The target is a DUF6984 family protein from Sphingobacterium daejeonense.

Target sequence: MENRNLNIQEVLFVESLLKDTVEWKKYILQLRTAKIIDLNVKYCLRFLLQEYNYNDIETFGSNMLQKQVIDLDSVPVLISLDLDRNGNLYELDVWKSDFSDISINIFDTKVVVVNRH

Starting minibinder: MSREEREVLKAILEVLQEPLGNAVLFLRDLKLEHGDEMSDEELREYFEVMDRVIQIGFGVFRAYRALQ

This is the structural model for those sequences.
């Protein structure tokens, strides 16, 4: 199991998603102190929060928000920011909706992320 | 779960990816080609169906990743 710090592109990207949420202050604090559990899937981030001092594995609870980016082949890439069962920041999932490889750099600041649909 | 059981589940989930992806692509094309001809009710039905297909696809994506 590999735990690392978020890099600046990851922080900026996730914060840009959080800015429109009601409890954004809570989630930004969680994000800025979190580590990453490596899922070995490009762009996907599993958050290990500082307040989790016990070795329990939290699980997916709910989807907080969904966004999309249209890839170069016009296929939607779906972006989901999820909460665990305690309502805490859990995971960023990025998947191309035809299950093919993603061509664009999702974390590039020039990429326009929009509401899904 | 045994190794054999894990491989069977992975194979099942893998088989689901193509038809789910095809459903998404079909719905995308339908909206692109005919969306301006859709009534408000047809658009609501379209988005409801697309949302359900996407949620199923999300589940398949996460489950398959968990078995890797």
């Amino acid at each position: 199991m590999e735990n690392r710090n978020l890099n600046i592109q990851e922080v900026l990207f996730v914060e840009s998603l959080l800015k429109d949420t009601v409890e954004w202050k809570k989630y930004i604090l969680q994000l800025r102190t979190a580590k990453i559990i490596d899922l070995n899937v490009k762009y996907c981030l599993r958050f290990l929060l500082q307040e989790y001092n016990y070795n329990d594995i939290e699980t997916f609870g709910s989807n907080m928000l969904q966004k999309q980016v249209i890839d170069l082949d016009s296929v939607p890439v779906l972006i989901s920011l999820d909460l665990d069962r305690n309502g805490n920041l859990y995971e960023l999932d990025v998947w191309k909706s035809d299950f093919s490889d993603i061509s664009i750099n999702i974390f590039d600041t020039k990429v326009v992320v929009v509401n899904r649909h | 779960m045994s190794r054999e059981e894990r491989e069977v589940l992975k194979a099942i989930l893998e088989v689901l990816q193509e038809p789910l992806g095809n459903a998404v692509l079909f719905l995308r094309d339908l909206k692109l080609e005919h969306g301006d001809e859709m009534s408000d009710e047809e658009l609501r039905e379209y988005f409801e169906v697309m949302d359900r297909v996407i949620q199923i696809g999300f589940g398949v994506f996460r489950a398959y990743r968990a078995l890797q």

Every structure and binding outcome here comes from computation, and none from experiment.

Problem: The first round swaps D to T at position 51, in the binder's second helix. The aspartate forms a salt bridge with the target's R116 and a hydrogen bond with its H117. How does threonine fare?

Solution: The swap is predicted to impair binding severely, and the binder can no longer be placed reliably. Threonine can hydrogen bond, but probably cannot replace the negative charge facing R116.

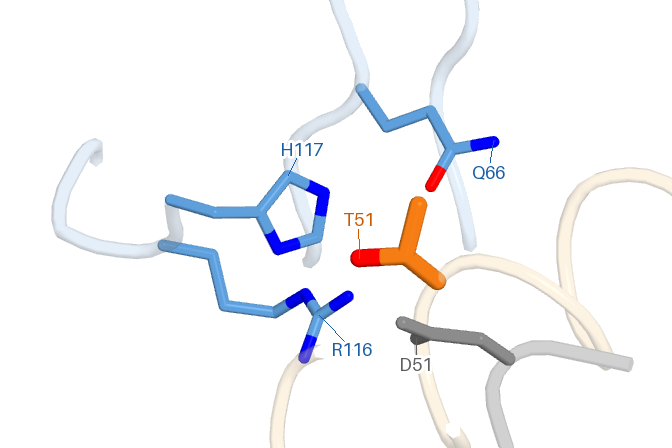
D to T at binder position 51 near the target's Q66, R116 and H117, with the old side chain gray, the new one orange and target residues blue. Each close-up shows one of several predicted models, with close polar atoms joined by dashes; a bond that most other predictions lack is treated as absent in the text.

Problem: In the binder's first helix, Q17 rests against the target's F99. What happens with Q to Y at position 17?

Solution: This design is far inferior by the score, with no dependable bound structure. Aromatic rings often pair well, but tyrosine may be too bulky and rigid here.

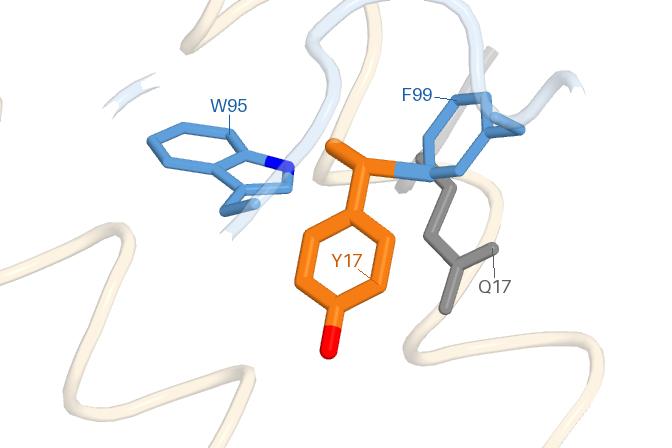
Q to Y at binder position 17, with the target's W95 and F99.

Problem: The binder's V60 touches the same F99 from the second helix. Does V to T at position 60, which keeps the shape, make a difference?

Solution: The swap is predicted to be very harmful, leaving the binding position uncertain. Threonine puts a hydroxyl where a methyl was, which likely suits the nonpolar ring poorly.

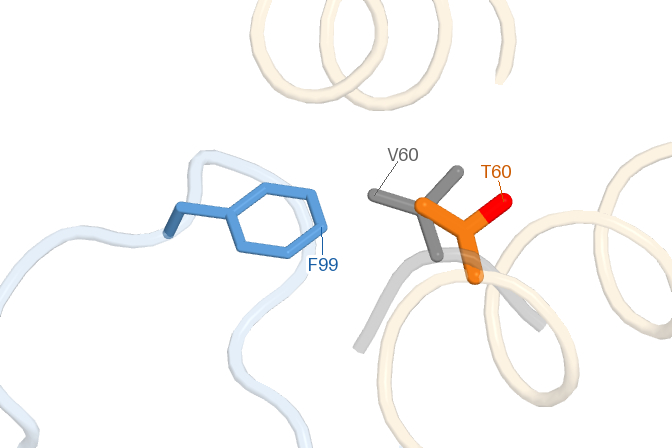
V to T at binder position 60, beside the target's F99.

Problem: M50, in the binder's second helix, only grazes the target's R116. What follows from M to R at position 50?

Solution: The design is predicted to bind far more weakly, and no convincing complex emerges. The added positive charge may repel R116 or compete with it for the binder's D51.

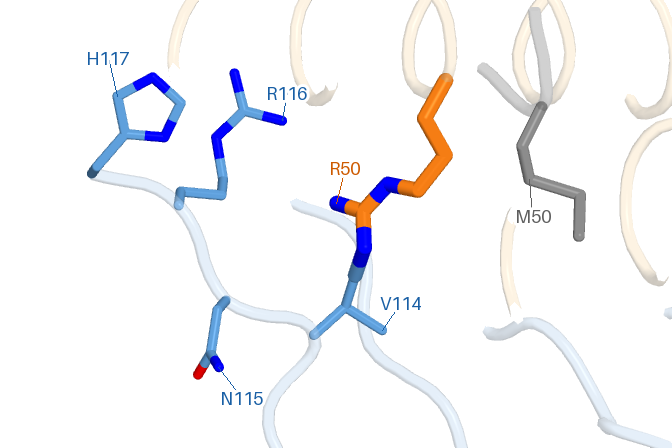
M to R at binder position 50, near the target's V114 through H117.

Problem: The binder's F61, on the second helix, lies against the target's V41, C44, D93 and W95. What does F to S at position 61 do?

Solution: It is predicted to impair binding greatly, and the binder finds no trustworthy placement. Small, polar serine presumably leaves this largely hydrophobic patch uncovered.

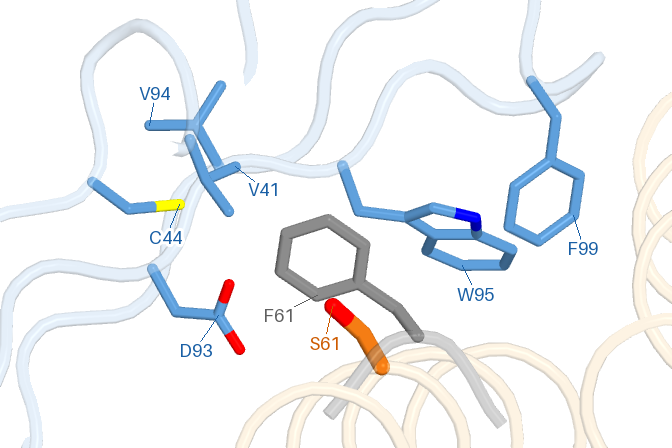
F to S at binder position 61, among the target's V41, C44, D93 and W95.

Problem: One turn further on, the binder's R65 contacts the target's L39 and V41 and forms salt bridges with E91 and D93, though it sits near the positive R46. How does R to F at position 65 work out?

Solution: By the score it is much inferior, and the docking becomes unreliable. A ring might suit the nonpolar neighbors, but losing the salt bridges probably costs more.

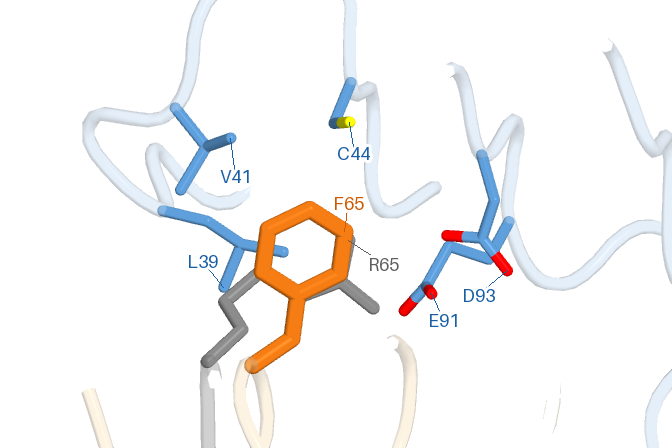
R to F at binder position 65, with the target's L39, V41, E91 and D93.

Problem: This round swaps Q to V at position 17, where the binder's glutamine meets the target's F99. What is the effect of a smaller, nonpolar residue?

Solution: The prediction is for much weaker binding, without a credible arrangement of the chains. Since tyrosine also fares badly, excess size cannot be the whole story. Glutamine's reach and polar tip may both matter.

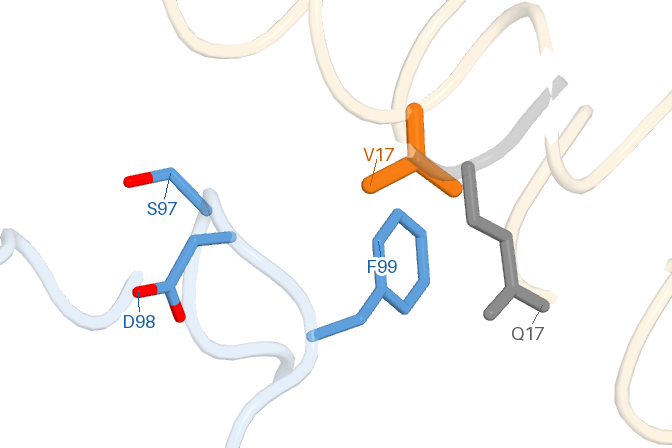
Q to V at binder position 17, near the target's S97, D98 and F99.

Problem: Y64, in the binder's second helix, makes no lasting contact with the target. What comes of Y to H at position 64?

Solution: The swap is predicted to improve binding greatly, giving a new best design so far on which the next rounds build. H64 also stays clear of the target, while the binder's D51 gains packing against the target's H117. That hardly explains so large a gain, and the effect may be indirect.

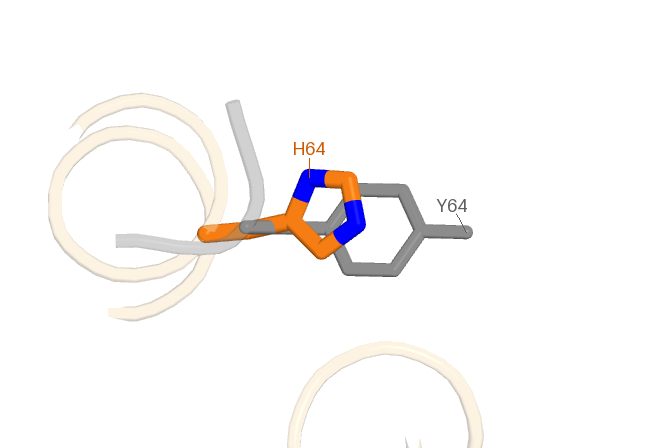
Y to H at binder position 64, with no target residue near enough to draw.

Problem: Methionine is flexible and about as long as glutamine. How does Q to M at position 17 affect the binder's contact with the target's F99?

Solution: The result is far inferior by the score to the best design so far. M17 still touches F99, but contacts shift elsewhere: the binder's I54, for example, leaves the target's W95 for R116. Tyrosine, valine and methionine all lack glutamine's amide, which may be what matters, although no hydrogen bond from it to the target is seen.

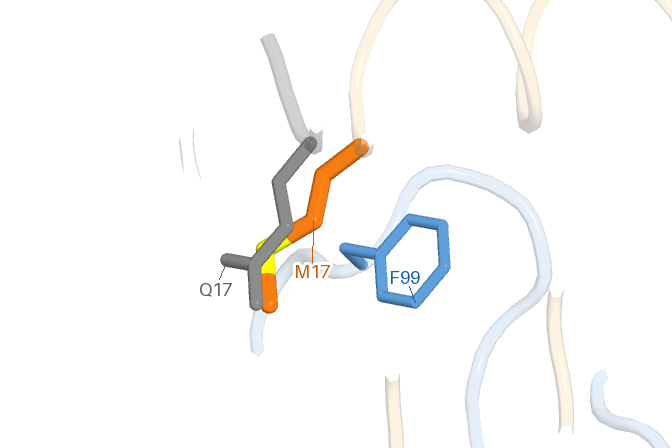
Q to M at binder position 17, beside the target's F99.

Problem: In the best design so far, Q55 on the second helix hydrogen bonds to the target's Q66. What happens with Q to S at position 55?

Solution: The design is predicted to bind more weakly. S55 makes no sustained target contact, probably because it is too short to reach Q66, and several contacts rearrange elsewhere.

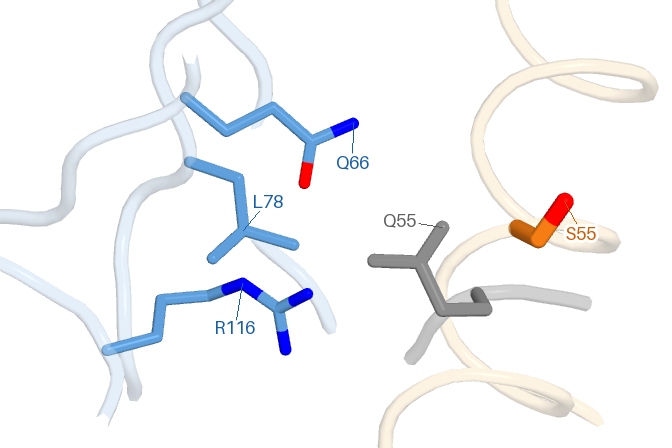
Q to S at binder position 55, with the target's Q66, L78 and R116.

Problem: The binder's R65 pairs with the target's E91 and D93, yet lies close to its R46. What does reversing the charge, R to E at position 65, bring?

Solution: The swap is predicted to be strongly harmful, and no reliable complex forms in the model. Any attraction to R46 is likely outweighed by the acidic neighbors. Together with the phenylalanine result, this suggests that the position needs a positive charge.

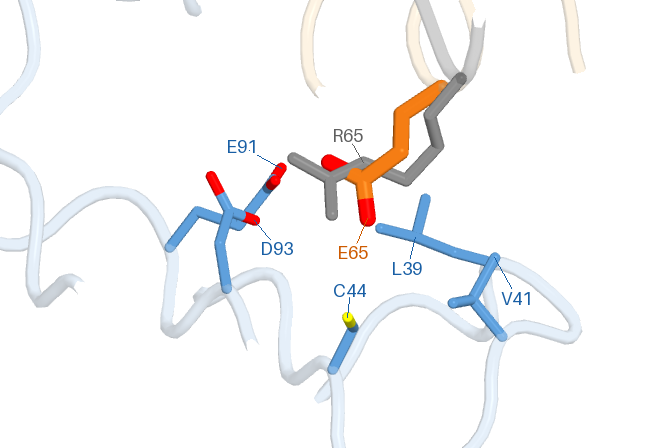
R to E at binder position 65, near the target's V41, E91 and D93.

Problem: The binder's F61 covers the target's V41, C44 and W95 in the best design so far. How does a smaller, more polar ring do, with F to H at position 61?

Solution: Binding is predicted to be badly impaired. H61 keeps the W95 contact and gains a hydrogen bond to the target's D93, but loses V41 and C44. As with serine, the likely cost is lost hydrophobic coverage, which the hydrogen bond does not repay.

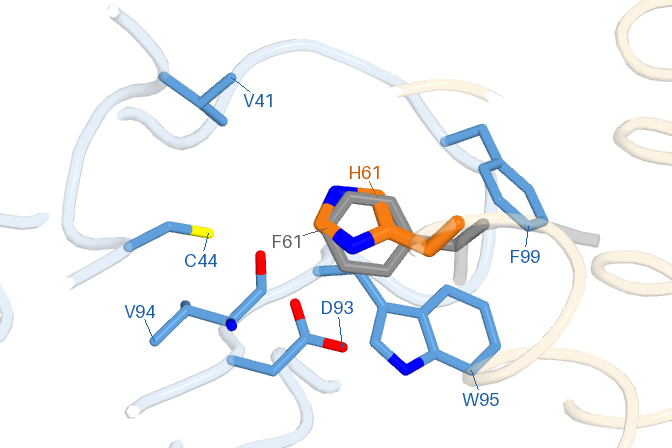
F to H at binder position 61, among the target's V41, C44, D93 and W95.

Problem: This round swaps Q to P at position 55, where the binder hydrogen bonds to the target's Q66. What is the outcome?

Solution: The design is inferior by the score. P55 loses touch with the target, and contacts along the binder's first helix shift. Proline can strain a helix, but the loss it shares with serine, the bond to Q66, is the simpler explanation.

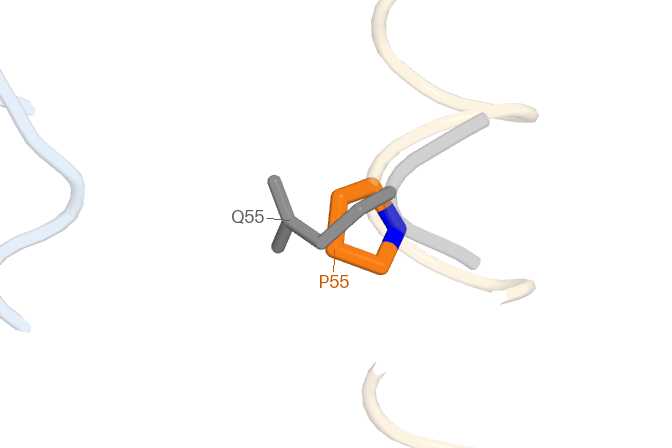
Q to P at binder position 55, with the old binder laid onto the new pose and no target residue near enough to draw.

Problem: R28, on the binder's first helix, hydrogen bonds to the backbone of the target's D73 and lies along S74 and V75. What does R to M at position 28 do?

Solution: The design is predicted to bind much more weakly. M28 touches the target's P76 instead, and the binder's L25 loses the target's D98. Methionine cannot donate the hydrogen bond, which probably helps hold this helix in place.

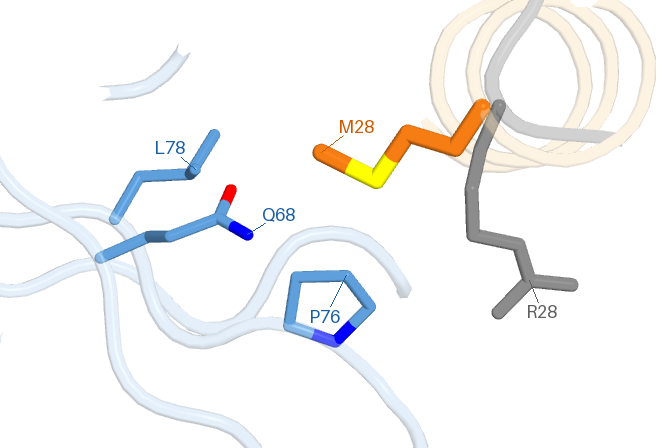
R to M at binder position 28, near the target's Q68, P76 and L78, with the old binder laid onto the new pose.

Problem: F58, on the binder's second helix, sits against the target's L78, S80, D93 and W95. How does F to H at position 58 turn out?

Solution: The swap is predicted to be helpful, and it joins H64 in the best design so far. H58 gives up S80, keeps L78 and W95, and hydrogen bonds to D93. Histidine reaches that same aspartate from position 61, but here it retains the hydrophobic contacts too, which may explain the difference.

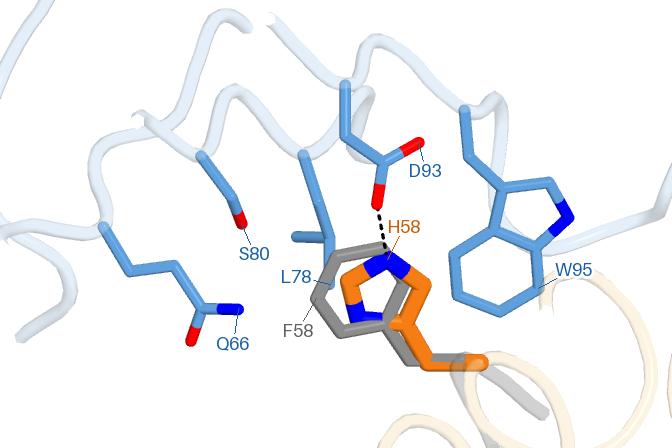
F to H at binder position 58, with the target's L78, S80, D93 and W95.

Problem: P19 lies within the binder's first helix and has no persistent target contact. What follows from P to I at position 19?

Solution: The design is superior by the score, and the swap is kept. I19 does not engage the target either. The binder's V24 gains contact with the target's D98, while its V60 loses F99. Replacing proline restores a backbone hydrogen bond donor and may steady the helix, though the contacts do not establish this.

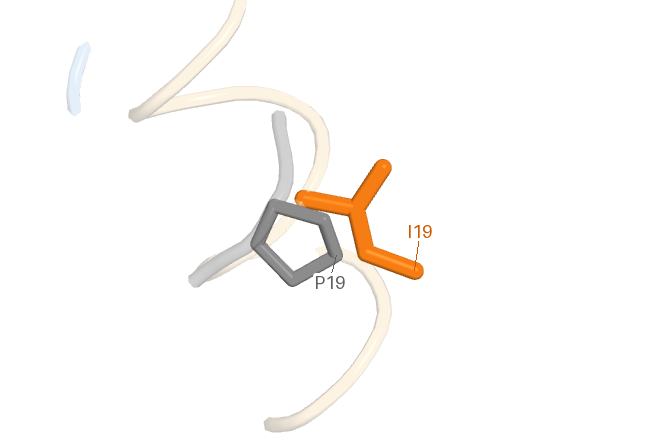
P to I at binder position 19, with no target residue near enough to draw.

The best design overall carries Y to H at position 64, F to H at position 58 and P to I at position 19. It is far superior to the start by the score, and its interface is predicted with confidence.

Final minibinder: MSREEREVLKAILEVLQEILGNAVLFLRDLKLEHGDEMSDEELREYFEVMDRVIQIGHGVFRAHRALQ

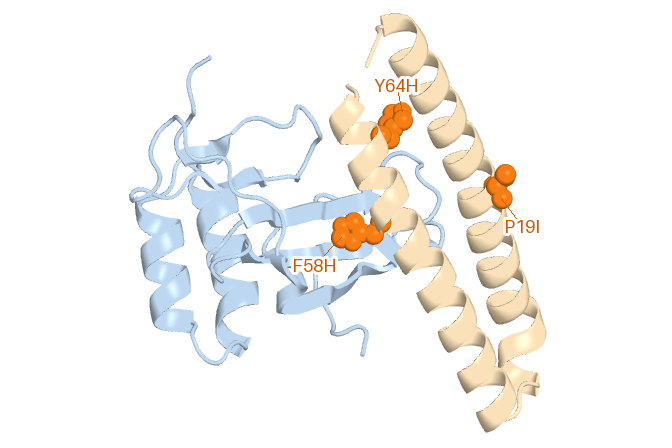
The final complex, with the target pale blue, the binder pale orange and the side chains that differ from the start as orange spheres.

Against this target, the predictions favor a large hydrophobic ring at binder position 61 to cover the target's V41, C44 and W95, and histidine at 58 to touch W95 while hydrogen bonding to D93. They favor complementary charges: arginine at 65 for the target's E91 and D93, and aspartate at 51 for its R116. The binder's R62 also pairs with the target's D82 and D93, though no round tests it.

Around this core, the predictions favor glutamine at binder position 17 beside the target's F99, arginine at 28 to bond with the target's backbone, and glutamine at 55, within reach of its Q66. Away from the target, histidine at 64 and isoleucine at 19 are preferred for less certain reasons. The swaps to avoid are those that remove these charges or hydrogen bonds, put a smaller polar residue at 61, add a hydroxyl at 60, or place a positive charge at 50 near the target's R116.